# Nanobody variants against Cellvibrio japonicus GanB

The target was arabinogalactan endo-beta-1,4-galactanase (GanB) from Cellvibrio japonicus.

Target sequence: NTGVADNTPFYVGADLSYVNEMESCGATYRDQGKKVDPFQLFADKGADLVRVRLWHNATWTKYSDLKDVSKTLKRAKNAGMKTLLDFHYSDTWTDPEKQFIPKAWAHITDTKELAKALYDYTTDTLASLDQQQLLPNLVQVGNETNIEILQAEDTLVHGIPNWQRNATLLNSGVNAVRDYSKKTGKPIQVVLHIAQPENALWWFKQAKENGVIDYDVIGLSYYPQWSEYSLPQLPDAIAELQNTYHKPVMIVETAYPWTLHNFDQAGNVLGEKAVQPEFPASPRGQLTYLLTLTQLVKSAGGMGVIYWEPAWVSTRCRTLWGKGSHWENASFFDATRKNNALPAFLFFKADYQASAQAE

Starting nanobody binder, numbered sequentially rather than by an antibody scheme: EVQLVESGGGLVQPGGSLTLSCAASGFTVDHMMLAWYRQAPGKKRELVAGIYSGGKTYYMDSVKGRFTISRDNAKNSVYLQMNSLRAEDTAVYYCAKETYSHAGYDTWQHWGQGTLVTVSS

Structure prediction before any mutation:
Amino acid sequence: NTGVADNTPFYVGADLSYVNEMESCGATYRDQGKKVDPFQLFADKGADLVRVRLWHNATWTKYSDLKDVSKTLKRAKNAGMKTLLDFHYSDTWTDPEKQFIPKAWAHITDTKELAKALYDYTTDTLASLDQQQLLPNLVQVGNETNIEILQAEDTLVHGIPNWQRNATLLNSGVNAVRDYSKKTGKPIQVVLHIAQPENALWWFKQAKENGVIDYDVIGLSYYPQWSEYSLPQLPDAIAELQNTYHKPVMIVETAYPWTLHNFDQAGNVLGEKAVQPEFPASPRGQLTYLLTLTQLVKSAGGMGVIYWEPAWVSTRCRTLWGKGSHWENASFFDATRKNNALPAFLFFKADYQASAQAE
Amino acid sequence: EVQLVESGGGLVQPGGSLTLSCAASGFTVDHMMLAWYRQAPGKKRELVAGIYSGGKTYYMDSVKGRFTISRDNAKNSVYLQMNSLRAEDTAVYYCAKETYSHAGYDTWQHWGQGTLVTVSS
Repeated sequence: NTGVADNTPFYVGADLSYVNEMESCGATYRDQGKKVDPFQLFADKGADLVRVRLWHNATWTKYSDLKDVSKTLKRAKNAGMKTLLDFHYSDTWTDPEKQFIPKAWAHITDTKELAKALYDYTTDTLASLDQQQLLPNLVQVGNETNIEILQAEDTLVHGIPNWQRNATLLNSGVNAVRDYSKKTGKPIQVVLHIAQPENALWWFKQAKENGVIDYDVIGLSYYPQWSEYSLPQLPDAIAELQNTYHKPVMIVETAYPWTLHNFDQAGNVLGEKAVQPEFPASPRGQLTYLLTLTQLVKSAGGMGVIYWEPAWVSTRCRTLWGKGSHWENASFFDATRKNNALPAFLFFKADYQASAQAE
Repeated sequence: EVQLVESGGGLVQPGGSLTLSCAASGFTVDHMMLAWYRQAPGKKRELVAGIYSGGKTYYMDSVKGRFTISRDNAKNSVYLQMNSLRAEDTAVYYCAKETYSHAGYDTWQHWGQGTLVTVSS
């Protein structure tokens, strides 16, 4: 037994990494016309898990550093939600194609030295949060690590990941979490996160062949636009992963547009190509997508669904992507009604059934 | 740095065949999303065929059954086999790496310089 309780909850959560920044930029959030604290709103609507990204030392912003992350974790905990800390292990976004080594570690060419830097950073971060009584319930060792974590210059030049190196670094991060949990007696689940199911099927095979096995949860980004697995086909990929690796799958990122209108000068990432035939780009369509996805995940024996950045609303501030939001049409807040809550919030409290019979 | 170099274009008669090649550097084509686009004079660039990271292919309706996209991981290359060519297939063909990024700011595609295909009697 890996320490997972027999009645492990099914999570319905949100990535709320942008809330502090949006509020500092003047954003307000409303439900039924009244201003609300967004963390309390998510909790009241039934969310039980908050995901938050952490960058190592992103000097171009004052957000997603340890101070900002601590504030997010405190707000989530005060509202009664569990937390997932998403280590990017970079000074900026990590995604399937970009895993840049932090500037502070750029001089380290030896894999064992880099592994030690990663281990120490992970341990020190957890200890700092623990001192504030903000130790997360789950930790991602990396974000969308499709190519490799802490991407080597050789990989940038040749395009071929070094799996011996990748496994050493991944295991170093995993061991940091395991060792901390063991020394303190405080359970922390470890998530490895890959974008899209088809990539995960390949990646976890490579990971197993190279000795990366000591994790608890397979985390997936699922965006139908970018996956060869349609929503009805997604359970097949989940079943294959769970049967092969004996780890539950959690969708740690998904989103769907509630409109195709753009409310600022920043172009939205999820446009017409994101729209599926079954789910119009409308408030009801956004909700129906989430209800359908979450039911399929639960029926397949998965561990939960986390919506990505439902609170990234339009403001006059500049983020990495320019002025405004590239995501306001995928948020849970109606830009035309002063960021009043949209029907998508109902996905947190819907009655999802575990599989009662085979299809 | 990501680079894509198309080749294999040329003049061909209707009903003929051509194979376009796209040599990739700065990334491996294995388990990446790749696509071919084309742009006829005075028209917008349009998707022709694509291959998902897991190998599933997709095609615009007008080329289904005539064109086949494939990749060769050993040569780090992507191909477009074009059969039964028609005059309306005349265009500059571009190889593209489809960039997945929900972050919004980085380019979503990397393009080659293109290779001209002319289908004429």

All structures and binding outcomes were computed predictions, with no experimental measurements behind them.

## 1. H31W

H31W, in the binder's CDR1, was predicted to make it bind the target worse. Indole is bulkier than imidazole, but neither design could be placed reliably on the target, so no contact explained the decline. The starting design remained the template, the best design so far and the basis for the next mutant.

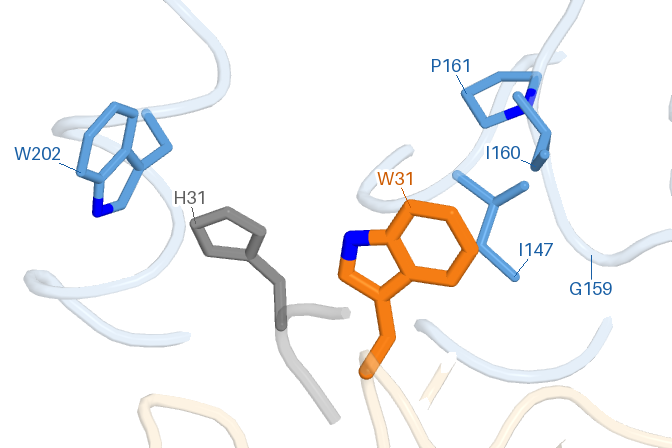
H31W, with the old side chain in gray, the new one in orange and target residues I147, G159, I160, P161 and W202 in blue. Throughout, dashed lines are the polar contacts of just the one model drawn; the text goes by what most predictions agree on, which may be fewer bonds.

## 2. A103R and G104V

The binder with A103R and G104V underperformed the template in predicted binding. These CDR3 changes added a positive charge and replaced a flexible glycine with a branched residue. Their effects could not be separated, the binding mode remained uncertain, and neither was kept.

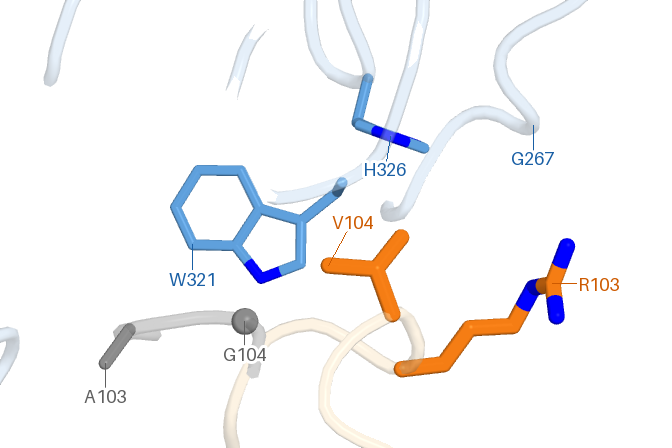
A103R and G104V, with the old binder overlaid on the new pose, and target G267, W321 and H326.

## 3. M33W, K97R and H102R

The predicted outcome of M33W, K97R and H102R was a gain in binding. The binder now adopted a well-defined position, with W33 in CDR1 resting against target W226. In CDR3, R97 formed a salt bridge with target E97 and lay against target H158, hydrogen-bonding to its backbone. Binder R102 paired with target E144 and E253 amid the rings of Y223, W308 and W327.

Arginine plausibly suited both sites because its flat, charged tip can engage carboxylates and aromatic rings together. No single change could be credited, and all three entered the template.

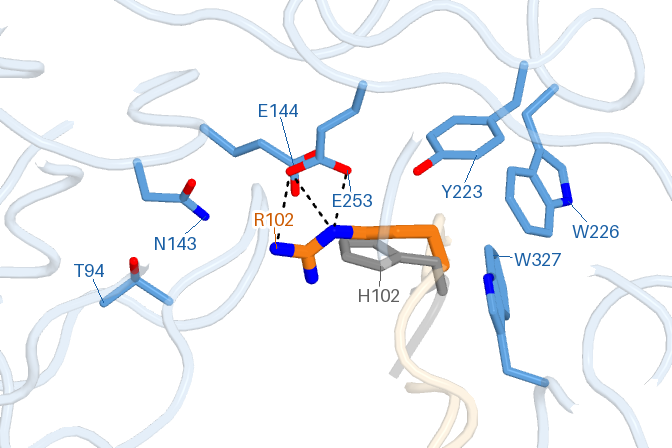
H102R with target residues including E144, Y223, W226, E253 and W327.

## 4. W33M, S101N and R102H

Together, W33M, S101N and R102H made modelled binding far worse, and they were discarded. The mutant had no reliable placement, and it lacked both the indole that had met target W226 and the arginine that had bridged target E144 and E253. Histidine, shorter and mostly neutral, would be unlikely to reproduce those salt bridges. Binder S101 in CDR3 had made no consistent contact, although its replacement might also have contributed.

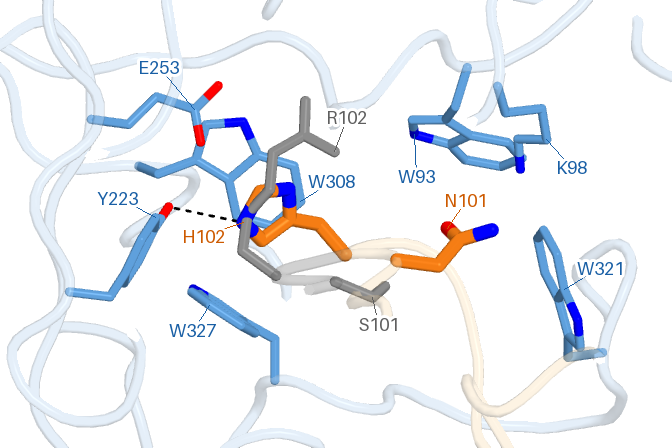
R102H and S101N with target residues including K98, Y223, E253, W308 and W327.

## 5. Y100H

The binder with Y100H fell far short of the template in predicted binding. This CDR3 tyrosine had nestled against target P96, E144, A195, Y223 and W226 and hydrogen-bonded to E144. With histidine, no dependable complex emerged, suggesting that the smaller ring could not supply the same surface and reach. Y100 was retained.

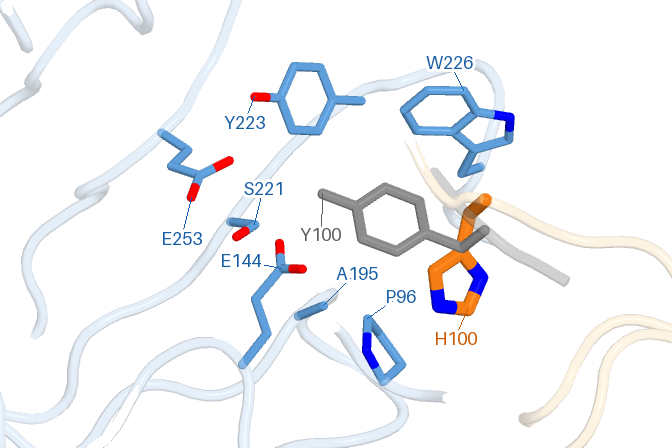
Y100H with target residues including P96, E144, A195, Y223 and W226.

## 6. D106M

The computed outcome of D106M was a large loss of binding. Binder D106 in CDR3 had no persistent target partner, so contacts did not explain why the mutant's placement became uncertain. The aspartate may have supported the loop's shape, and it stayed in the template.

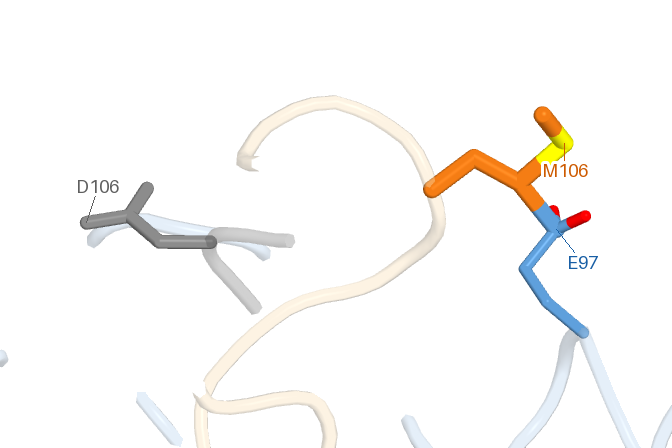
D106M, with the old binder overlaid on the new pose, and target E97.

## 7. A103F

A103F made the nanobody bind far better in the prediction. The CDR3 alanine had only grazed target W93, whereas phenylalanine settled against target V269, W308, W312 and W321. Its ring probably covered a hydrophobic surface that a methyl group could not.

Nearby contacts also shifted. Binder Y100 lost its hydrogen bond to target E144 and its contact with A195, but gained a hydrogen bond to E198 and contacts with Q196 and N199. Binder Y105 lost contact with target W321. This mutant became the template.

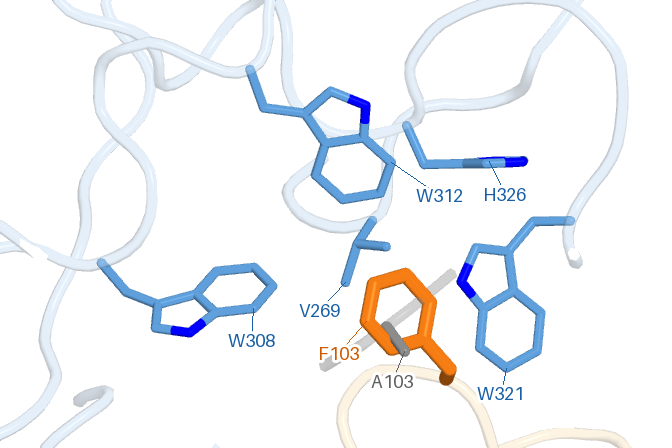
A103F, with the old binder overlaid on the new pose, and target V269, W308, W312, W321 and H326.

## 8. M32A

The binder with M32A was predicted to underperform the template by a wide margin and was dropped. Methionine at this CDR1 position had only brushed target H158 and G159, yet the mutant could not be positioned with confidence. Such marginal contacts did not account for so large an effect.

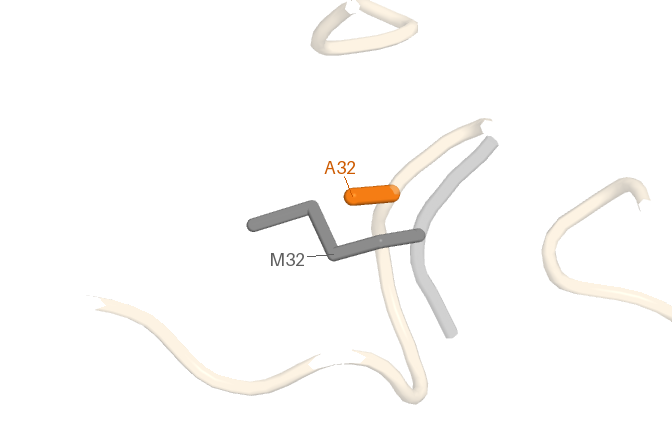
M32A, with the old binder overlaid on the new pose and no target residue close enough to draw.

## 9. R97Q

The outcome of R97Q was a large loss of predicted binding. Binder R97 had formed a salt bridge with target E97 and leaned against H158, while the mutant had no well-defined binding mode. Glutamine can form hydrogen bonds but is shorter and uncharged, so loss of the ion pair was a likely cause. R97 was kept.

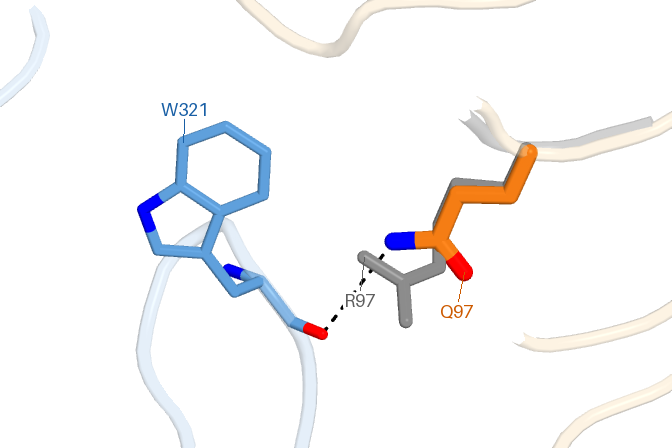
R97Q, with the old binder overlaid on the new pose, and target W321.

## 10. M32Q

M32Q made computed binding far better and was carried forward. Methionine had lightly contacted target H158 and G159, and glutamine merely skimmed G159, leaving the gain unexplained by contacts. Taken with M32A, the result suggested that a long side chain supported CDR1 and that a polar end suited its surroundings better.

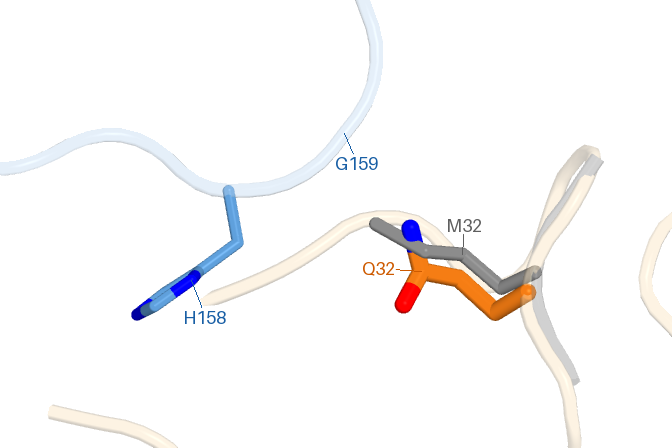
M32Q with target H158 and G159.

## 11. H31M, G55H and R97K

The binder with H31M, G55H and R97K trailed the template badly in predicted binding, and none of the changes was kept. In the template, H31 in CDR1 had rested against target W202, G55 in CDR2 had grazed target E228, and R97 had engaged target E97 and H158. The mutant gave no trustworthy complex. Lysine preserved the charge but not arginine's planar tip, although removing the ring at binder position 31 or adding bulk at 55 could equally have been responsible.

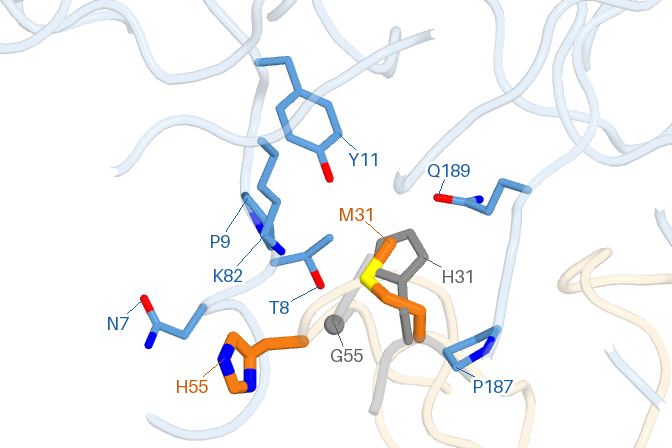
H31M and G55H, with the old binder overlaid on the new pose, and target residues including P9, Y11, K82, P187 and Q189.

## 12. W33E, S53H and R102L

The modelled outcome of W33E, S53H and R102L was a large loss of binding, and the template stood. Binder W33 had contacted target W226, and S53 in CDR2 had hydrogen-bonded to target N199. Binder R102 had bridged target E144 and E253, hydrogen-bonded to Y223 and lain against Y223 and W226.

The mutant's placement was unresolved. An acid replacing an aromatic ring, a bulky replacement for serine and a leucine unable to pair with carboxylates were all plausible causes, but none was isolated.

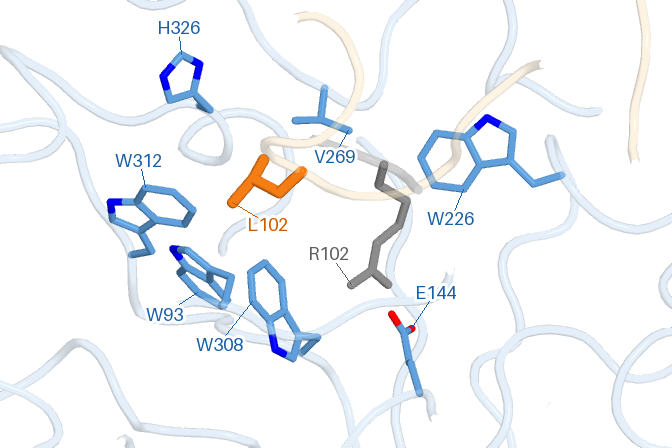
R102L with target residues including W93, E144, W226, V269 and W308.

## 13. R97I

R97I was predicted to make the nanobody bind far worse and was rejected. Arginine's interactions with target E97 and H158 gave way to an uncertain binding mode. Isoleucine is branched and nonpolar, so the result, like that of R97Q, pointed to a need for positive charge and reach at this CDR3 position.

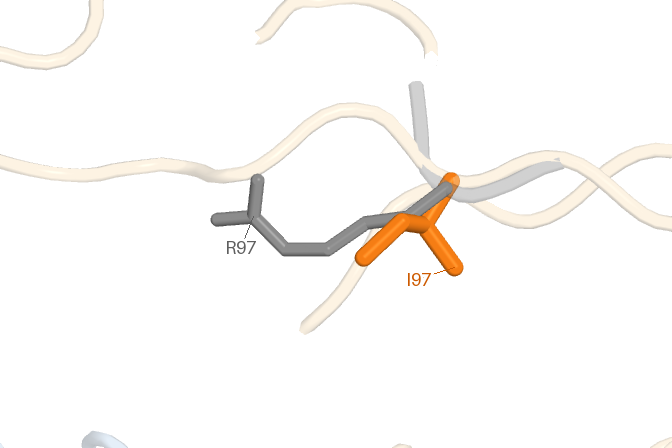
R97I, with the old binder overlaid on the new pose and no target residue near enough to show.

## 14. T28M

The binder with T28M roughly matched the template in predicted binding. Threonine at this CDR1 position had made no lasting contact, whereas methionine reached target G159. Binder F27 gained contact with target H158, while binder H31 and Q32 gained hydrogen bonds to target N199 and the H158 backbone, respectively.

However, binder R102 lost its hydrogen bond to target Y223, and binder W108 lost contact with target L156. These shifts may have offset one another, and the change was not adopted.

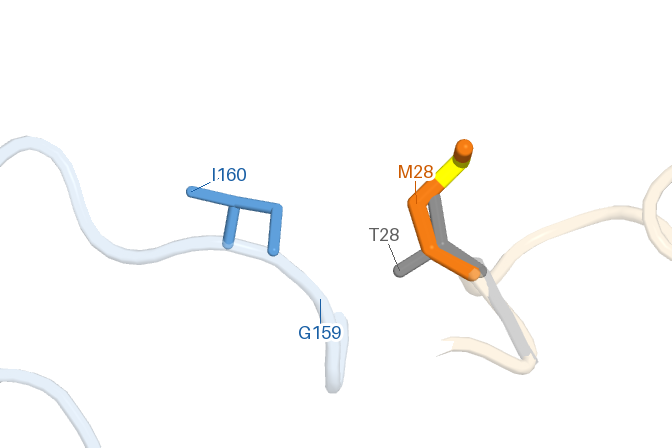
T28M with target G159 and I160.

## Overall design and target preferences

Mutant 10 was the best design, with far better predicted binding than the start and a confidently modelled interface. It carried M32Q, M33W, K97R, H102R and A103F.

Final sequence: EVQLVESGGGLVQPGGSLTLSCAASGFTVDHQWLAWYRQAPGKKRELVAGIYSGGKTYYMDSVKGRFTISRDNAKNSVYLQMNSLRAEDTAVYYCARETYSRFGYDTWQHWGQGTLVTVSS

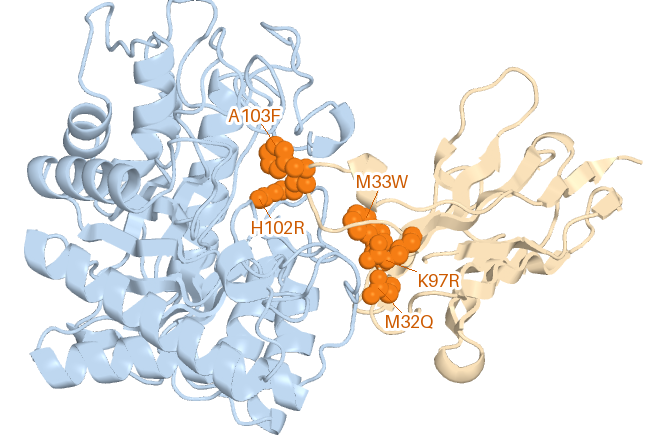
The final complex, with the target in pale blue, the binder in pale orange and side chains differing from the start as orange spheres.

The predictions favored a CDR3 that met the target's acids with arginines and its aromatic surfaces with large rings. Single changes supported binder R97 against target E97 and H158, binder Y100 among target P96, Q196, E198, N199 and W226, and binder F103 against target V269, W308, W312, W321 and W327. Binder R102, paired with target E144 and E253, and binder W33, against target W226, were supported only by combined changes.

Around this core, binder H31 met target W202, CDR2 engaged target N199, S227, E228 and Q233, and binder W108 covered target E97, K98, L156 and H158. The predictions also favored glutamine at binder position 32 and aspartate at 106, despite little direct contact. They weighed against neutral replacements for R97, smaller side chains at 100 or 103, alanine at 32 and methionine at 106.